How can a small helical protein cover a surface where greasy side chains lie among acids and bases? Burying hydrocarbon is usually favorable, but burying a charge or polar group without a partner is costly. This site on an Actinomycetes pyridoxamine 5'-phosphate oxidase N-terminal domain-containing protein poses that problem to a 75-residue minibinder. All structures and binding effects here come from prediction, not measurement.

Target sequence: MADAAEVYRARPSGAEIAEVLSQRAVATVGTLNPDGTIHLAYVIFLHHDDRLYFETSSLTRKARNADRTGQATVLVQGRASTGRSLMVSLEGTARLVRGPEAHDINHRLRAKYIRAEALPDVDRAWGRLDDVAVELTPRRQRSWSGAVLHAETQRELAMPYGGIWLPDD

Starting binder: SAAKLYVLFATVFKFSDDLGVDPFQLNQILKDNGLMDFGNLTPEQREKADKLYEKYKKKLEKKYGKEFIKILGLD

Here is the predicted structure of the unmutated complex.
């Protein structure tokens, strides 16, 4: 077992990050509205070849914002098999993908999350509407772990982590 | 049909931010009513599923119109 102080300060590994990005987590995406405010939305996503894809429709605000600005930021939270709770932030350039390329990407993305028996119907319905994906090319990736911090804090302070926070209901 | 249920609720998730719908709350409502496998519902569960289906279909229709519903095969 790594030294407690080392675990407390250790950044998530590339393997832990890759693992979390491969999970069926629900991501949060931020995009910029025309008035300069930030739009937040939940998305399902596929991380592949150092790019992140999230599925949307041209009718959504997140798609219109991403298309207009060429920018998006995605936050993913998950738990690696190491036991660490991780947050991964991918900030970068966004490109709207349409047509057959989008269909191929979105099918793979849907297969990650959607039951096999539902997938053909969802593919068909969403393909008729408009099959659009956003391709995020990360320009900055950040990651951190709260679980490592929490464990270290408990030991060094000789009290439960909850001792510094107000309780939830 | 199970197909319509799959498409409807997946679509509500996809458009949830535009609809002002909390997708996690909706998922919890489905779970609390035993509606986690649309292909295998009891008659009581199907009745609940149909009521929720119509509720959220109306939300989509109000926001995006009847043609949107028809294109998705939900009419």
């Amino acid at each position: 077992m790594a030294d407690a102080a080392e675990v407390y300060r250790a950044r998530p590994s590339g393997a832990e990050i890759a693992e979390v990005l491969s999970q069926r987590a629900v991501a949060t995406v931020g995009t910029l509205n025309p008035d300069g405010t930030i739009h937040l939305a939940y998305v399902i996503f596929l991380h592949h070849d150092d790019r992140l894809y999230f599925e949307t429709s041209s009718l959504t605000r997140k798609a219109r914002n991403a298309d207009r600005t060429g920018q998006a930021t995605v936050l993913v939270q998950g738990r690696a098999s190491t036991g660490r709770s991780l947050m991964v932030s991918l900030e970068g350039t966004a490109r709207l993908v349409r047509g057959p390329e989008a269909h191929d990407i979105n099918h793979r993305l849907r297969a990650k999350y959607i039951r096999a028996e539902a997938l053909p119907d969802v593919d068909r319905a969403w393909g008729r509407l408009d099959d659009v994906a956003v391709e995020l090319t990360p320009r900055r990736q950040r990651s951190w772990s709260g679980a490592v911090l929490h464990a270290e804090t408990q030991r060094e302070l000789a009290m439960p982590y909850g001792g510094i926070w107000l309780p939830d209901d | 049909s199970a197909a319509k249920l799959y498409v409807l609720f997946a679509t509500v998730f996809k458009f949830s931010d535009d609809l002002g719908v909390d997708p996690f709350q909706l998922n919890q409502i489905l779970k609390d009513n035993g509606l986690m496998d649309f292909g295998n519902l009891t008659p009581e569960q199907r009745e609940k599923a149909d009521k929720l289906y119509e509720k959220y279909k109306k939300k989509l229709e109000k926001k995006y119109g009847k043609e949107f519903i028809k294109i998705l095969g939900l009419d």

Each design makes two substitutions in the binder and is compared with the best design so far, so neither substitution can be judged alone.

## Design 1

Q: What happens with isoleucine in place of Asp18 in helix 1 and asparagine in place of Leu72 in helix 4?

A: The design ranks far worse than the start. Asp18 originally touches the target's Thr60 and hydrogen-bonds to its Arg61 backbone, while Leu72 rests against its Ala125 and Leu129. Isoleucine's side chain cannot hydrogen-bond, and asparagine is a polar match for a nonpolar patch. Either could hurt, but the new complex is too uncertain to tell.

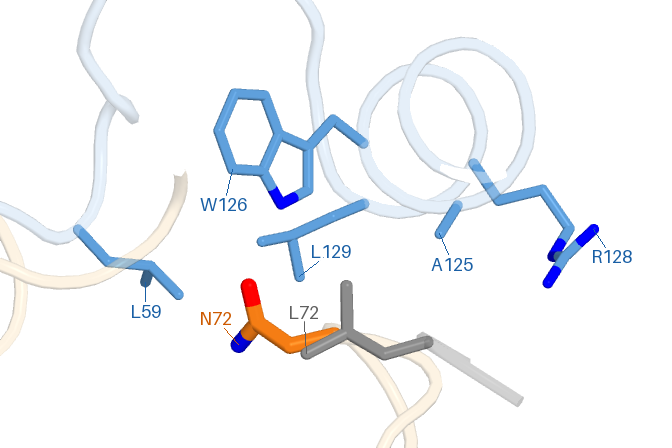
Asparagine in place of Leu72, laid onto the earlier pose, with the old side chain gray, the new one orange and target residues including Ala125 and Leu129 blue. Each close-up shows one of several predicted models, with close polar atoms joined by dashes; a bond that most other predictions lack is treated as absent in the text.

## Design 2

Q: How does the binder fare with leucine in place of Ala10 in helix 1 and lysine in place of Ile71 in helix 4?

A: It ranks better, and both substitutions carry forward. Ala10 reaches only the target's Trp126, whereas leucine also reaches its Ile114, plausibly burying more nonpolar surface. Ile71 lies against the target's Arg128 and Leu129 and makes a backbone hydrogen bond to Arg128. Lysine only grazes Ala125 and Arg128, so the contacts offer no clear benefit there.

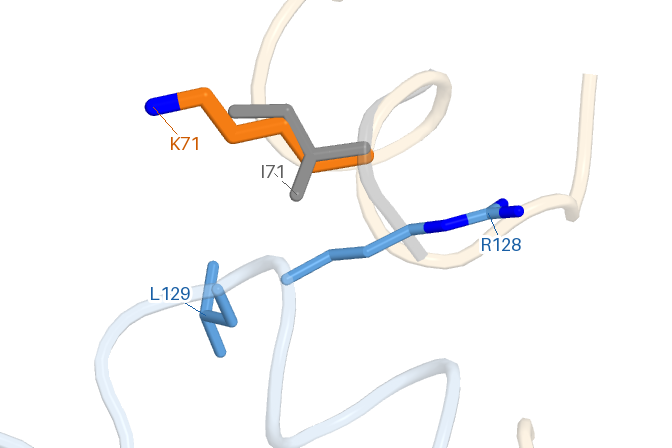
Lysine in place of Ile71, beside the target's Arg128 and Leu129.

## Design 3

Q: What follows from tryptophan in place of Phe15 in helix 1 and phenylalanine in place of Lys71?

A: The result ranks far worse than design 2. Phe15 nestles against the target's Ser57, Thr60 and Leu129, and Lys71 makes only glancing contact. Tryptophan may crowd that space, or the rigid ring at 71 may fit poorly. With no reliable placement of the binder, both remain guesses.

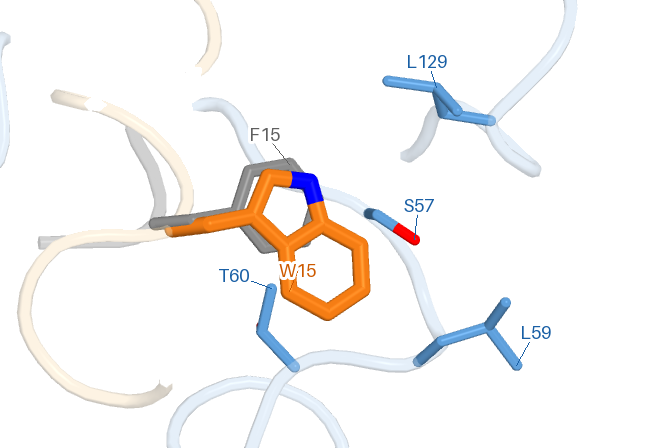
Tryptophan in place of Phe15, with the target's Ser57, Leu59, Thr60 and Leu129.

## Design 4

Q: Suppose helix 1 has tyrosine in place of both Val7 and Lys14. How does it rank?

A: Far worse than design 2. Val7 touches the target's Asp121, Val122 and Ala125, but tyrosine keeps only Ala125. Tyr14 spreads over more of the target than lysine and hydrogen-bonds to its Glu55, yet gives up lysine's salt bridge to that acid. Broader contact may not repay the lost charge pairing and the poorer fit at 7.

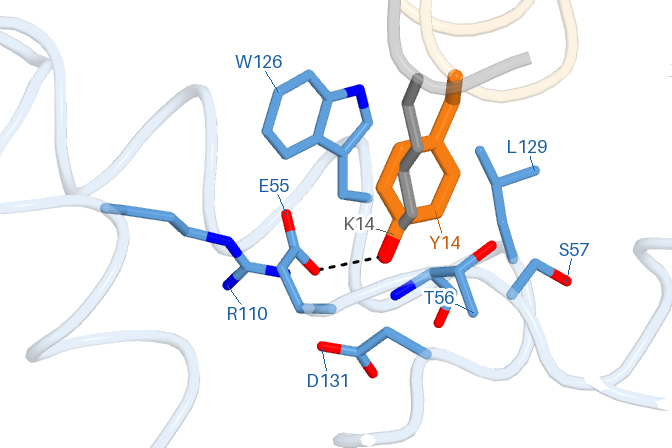
Tyrosine in place of Lys14, among target residues including Glu55, Thr56 and Trp126.

## Design 5

Q: What about serine in place of Asp37 in a loop and glutamate in place of Leu72?

A: This pair ranks far worse than design 2. Serine removes a negative charge near the target's Glu117, but also loses the contact with its Arg115. Glutamate leaves the target's Ala125 and Leu129 and merely brushes Trp126. A carboxylate is probably a poor cover for that nonpolar patch.

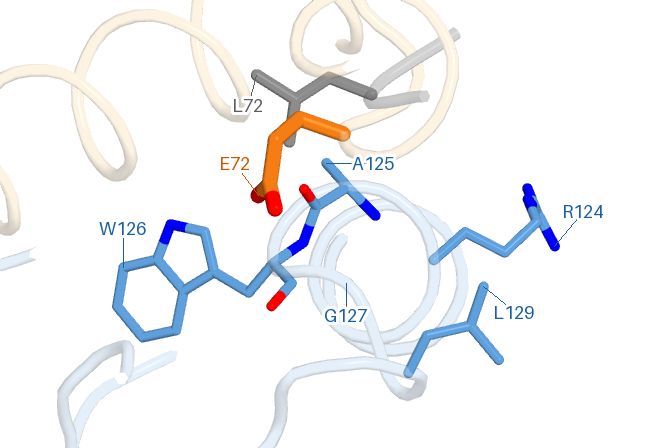
Glutamate in place of Leu72, near the target's Ala125, Trp126 and Leu129.

## Design 6

Q: What comes of tyrosine in place of Leu10 and valine in place of Phe68 in helix 4?

A: The design ranks better and becomes the best so far, with both substitutions kept. Tyrosine retains leucine's contacts with the target's Ile114 and Trp126, adds Val122, Arg110 and Glu55, and hydrogen-bonds to Glu55. A ring with a polar tip seems well suited to a nonpolar recess with an acid alongside. Val68 keeps phenylalanine's contact with the target's Leu129 but loses Leu59, so the likelier source of the gain is Tyr10.

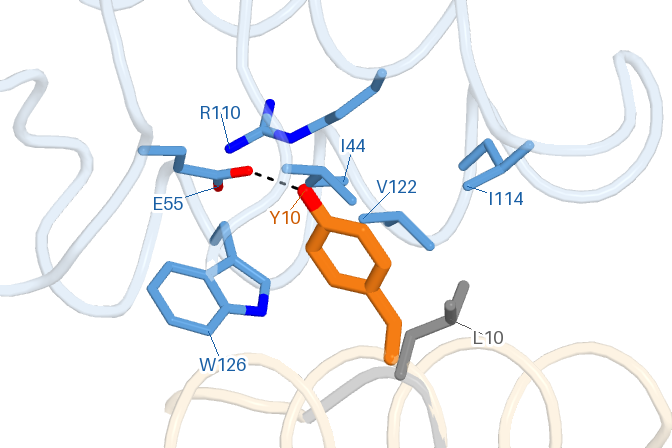
Tyrosine in place of Leu10, with target residues including Glu55, Ile114, Val122 and Trp126.

## Design 7

Q: Where does the binder stand with valine in place of Leu72 and alanine in place of Gly73 in the following loop?

A: It ranks worse than design 6. Valine still meets the target's Leu129 but no longer its Ala125, suggesting that length matters as well as greasiness. Alanine, like glycine, only skims the target's Arg128.

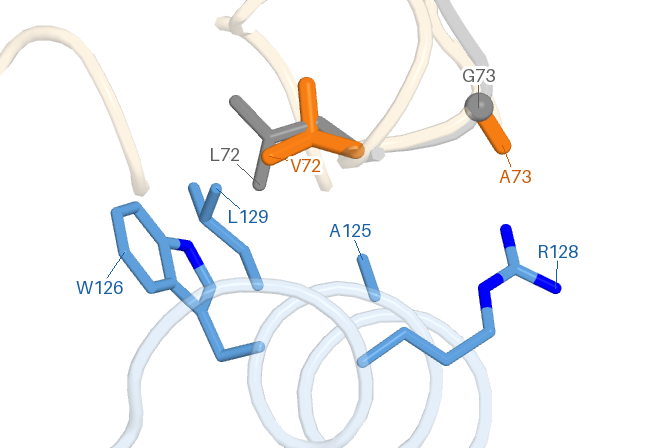
Valine in place of Leu72 and alanine in place of Gly73, by the target's Ala125, Arg128 and Leu129.

## Design 8

Q: What is the effect of tyrosine in place of Phe13 in helix 1 and alanine in place of Leu72?

A: The binder ranks far worse than design 6. Tyr13 keeps the ring's contact with the target's Ile44, adds Val43 and hydrogen-bonds to the Ile44 backbone. Ala72, however, loses steady contact with the target altogether. Uncovering Ala125 and Leu129 probably outweighs anything gained at 13.

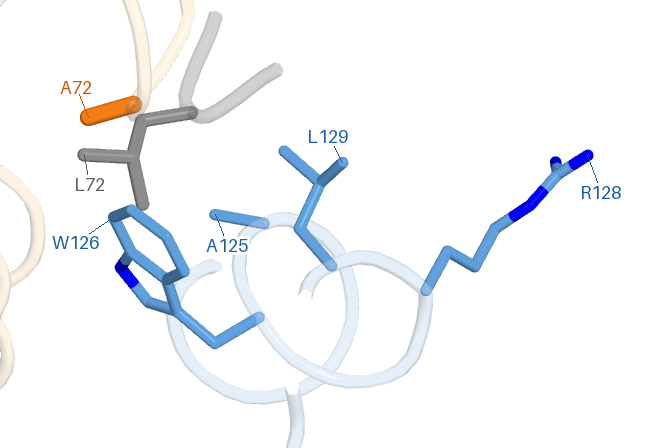
Alanine in place of Leu72, facing target residues including Ala125 and Leu129.

## Design 9

Q: How do arginine in place of Tyr10 and proline in place of Val68 compare?

A: Together they rank far worse than design 6. Arginine might be expected to pair with the target's Glu55, but of tyrosine's partners it keeps only Trp126. Proline has just fleeting contact with the target's Leu59 and Leu129, where valine sits firmly on Leu129. Lacking a backbone NH, it may also disturb helix 4.

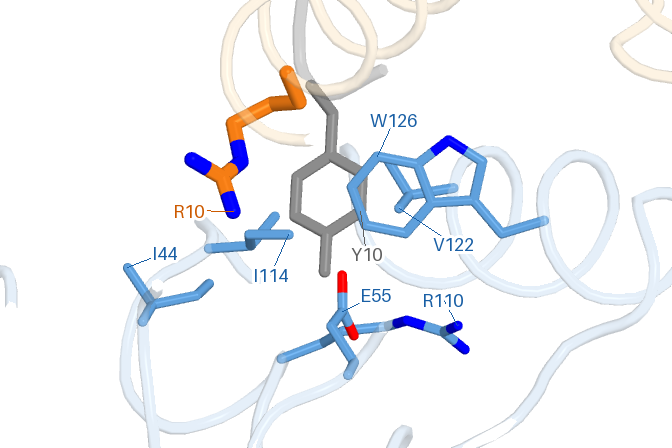
Arginine in place of Tyr10, with target residues including Glu55, Arg110 and Trp126.

## Design 10

Q: What results from leucine in place of Thr11 in helix 1 and tryptophan in place of Lys71?

A: The design ranks far worse than design 6. Thr11 touches and hydrogen-bonds to the target's Trp126, whereas leucine, with no hydroxyl, finds no lasting partner. Lys71, which in design 6 lies on the target's Leu129 and makes a backbone hydrogen bond to Arg128, gives way to a ring against Leu59 and Asp130. The whole binder sits differently, so these local changes are hard to interpret.

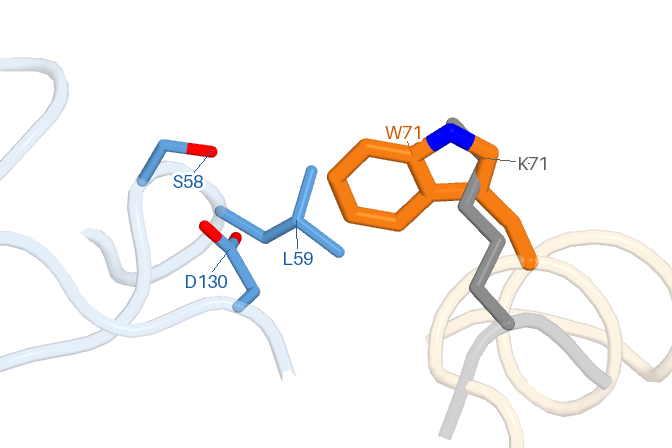
Tryptophan in place of Lys71, with the old binder laid onto the new pose, near the target's Ser58, Leu59 and Asp130.

## Design 11

Q: What if the binder has glutamate in place of both Phe24 in helix 2 and Lys71?

A: It ranks worse than design 6. Phe24 leans on the target's Val26 and Tyr42, and glutamate holds neither. Glu71 preserves lysine's contacts with the target's Arg128 and Leu129 despite the reversed charge. The missing ring at 24 is therefore the more apparent cause.

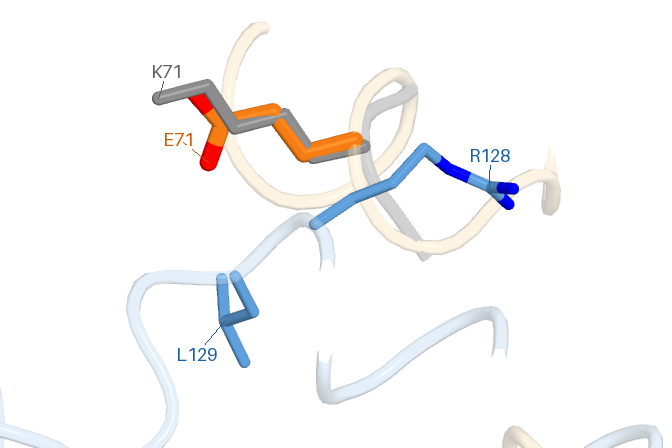
Glutamate in place of Lys71, beside the target's Arg128 and Leu129.

## Design 12

Q: How does helix 1 do with valine in place of Tyr6 and glutamate in place of Asp18?

A: The design ranks worse than design 6. Tyr6 lies across the target's Glu117 and Ala118, while the smaller valine only grazes Ala118 and Val122. Glu18 keeps aspartate's contact with the target's Thr60 and its hydrogen bond to the Arg61 backbone, and adds packing against Arg61. The cost more likely arises at 6, or in the binder's loop, where Met36 and Asp37 both lose the target's Arg115.

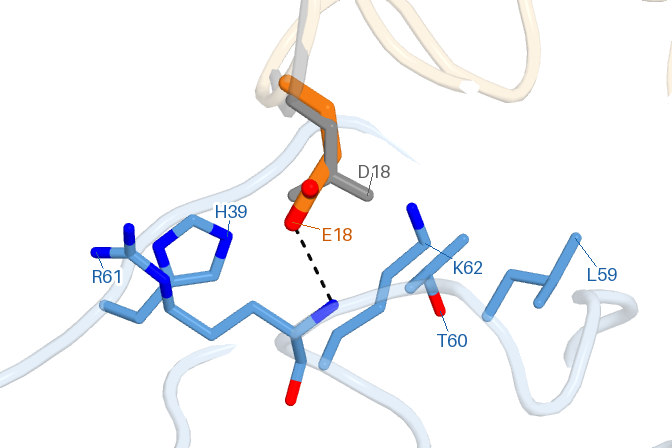
Glutamate in place of Asp18, with target residues including Thr60, Arg61 and Lys62.

## Design 13

Q: What happens with alanine in place of Tyr10 and arginine in place of Phe24?

A: The pair ranks worse than design 6. Alanine retains only the target's Trp126, giving up the Glu55 hydrogen bond and the rest of tyrosine's packing. Arg24 still touches the target's Tyr42 but not Val26. Both changes plausibly leave nonpolar surface less well covered.

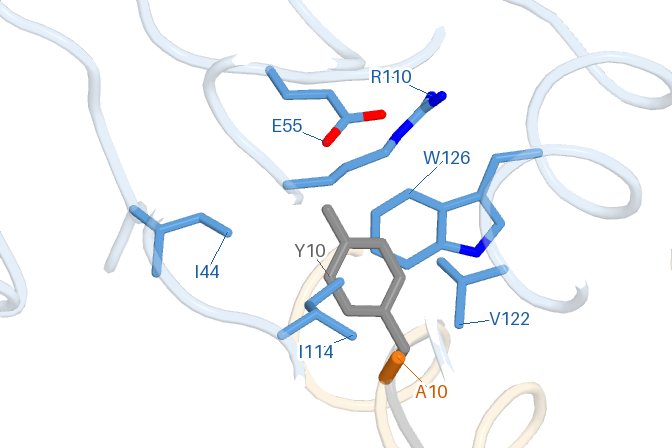
Alanine in place of Tyr10, with target residues including Glu55, Ile114 and Trp126.

## Design 14

Q: What follows from valine in place of Phe24 and glutamate in place of Asp37?

A: This design ranks worse than design 6. Glu37 keeps aspartate's contact with the target's Arg115 and adds a salt bridge, but Val24 falls short of both Val26 and Tyr42 on the target. Any benefit from the ion pair seems too small to make up for the lost ring.

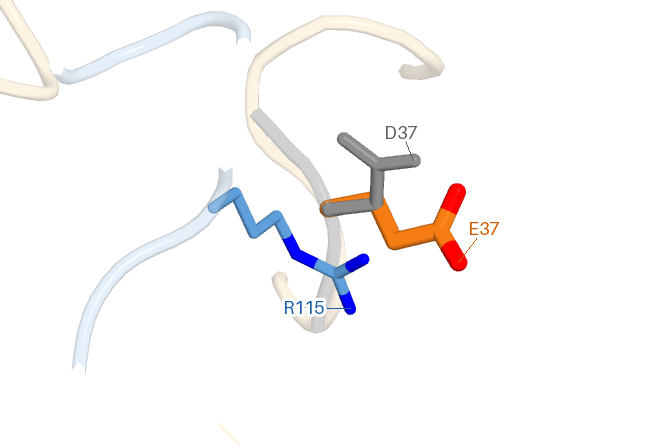
Glutamate in place of Asp37, beside the target's Arg115.

## Design 15

Q: How does the binder rank with leucine in place of Phe15 and phenylalanine in place of Met36 in the loop?

A: Far worse than design 6. Phe15 here spans the target's Ser57, Thr60 and Trp126, and leucine keeps only Trp126. Phe36 loses methionine's backbone hydrogen bond to the target's Arg115, and the binder's Asp37 loses that arginine too. Poorer filling at 15 and a shifted loop may both contribute.

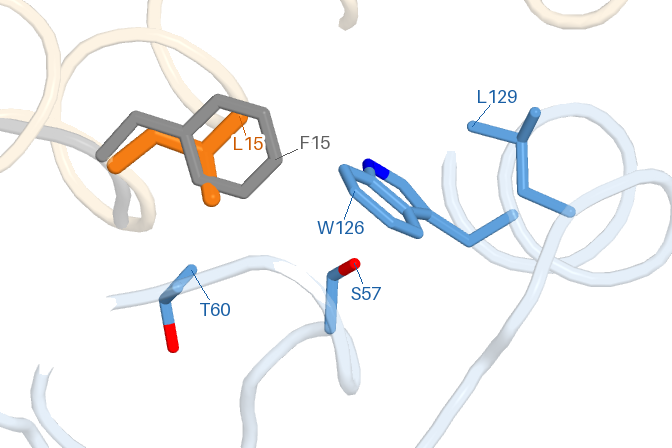
Leucine in place of Phe15, with the target's Ser57, Thr60, Trp126 and Leu129.

## Design 16

Q: What comes of arginine in place of Tyr6 and methionine in place of Phe13?

A: The result ranks far worse than design 6. Arg6 leaves the target's Glu117 and Ala118 and only brushes Asp121, forming no salt bridge. Met13 loses phenylalanine's hold on the target's Ile44. The binder's Ala3 and Val7 also lose the target's Asp121, suggesting that helix 1 shifts when flexible chains replace these rings.

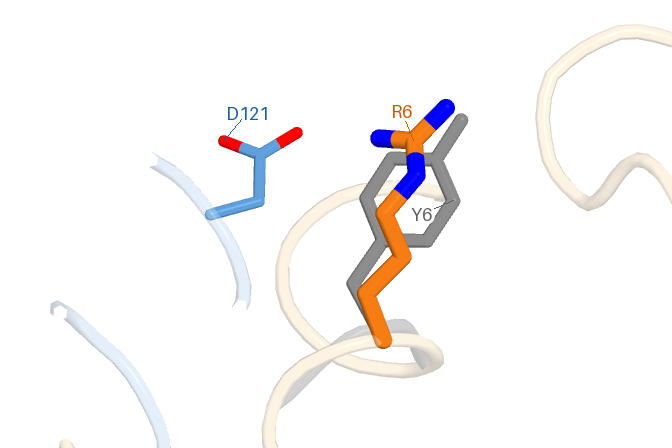
Arginine in place of Tyr6, with the old binder laid onto the new pose, near the target's Asp121.

## What the predictions favor

Design 6 is the best overall. It carries tyrosine in place of Ala10, valine in place of Phe68 and lysine in place of Ile71. It ranks far better than the start, and its interface is predicted with confidence.

Final binder: SAAKLYVLFYTVFKFSDDLGVDPFQLNQILKDNGLMDFGNLTPEQREKADKLYEKYKKKLEKKYGKEVIKKLGLD

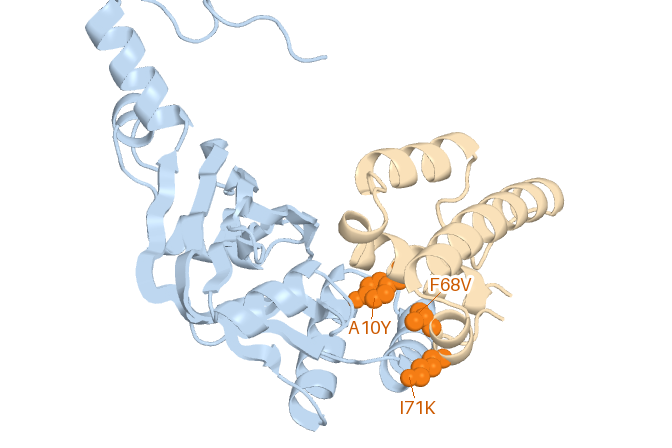
The final complex, with the target pale blue, the binder pale orange and the side chains that differ from the start as orange spheres.

Because substitutions come in pairs, preferences at single positions are inferences. Helix 1 carries most of the modelled interface. The predictions favor tyrosine at binder position 10, filling the space by the target's Ile114, Val122 and Trp126 while hydrogen-bonding to Glu55. They favor rings at binder positions 6, 13 and 15, with phenylalanine at 15, and compact valine at 7. The best design also keeps polar pairings: binder Thr11 with target Trp126, binder Lys14 with target Glu55, and binder Asp18 with the target's Arg61 backbone. The binder's Asp17 pairs with the target's His39 and Lys62, but is never varied.

Beyond helix 1, the predictions favor binder Phe24 against the target's Val26 and Tyr42, binder Leu72 across its Ala125 and Leu129, and a loop at 36 and 37 that stays on its Arg115. Valine at 68 and lysine at 71 are accommodated. The predictions argue against shorter or polar side chains at 72, losing the ring at 24, proline at 68, bulky aromatics at 71, and trading an interface ring for a charge just because an opposite charge lies nearby.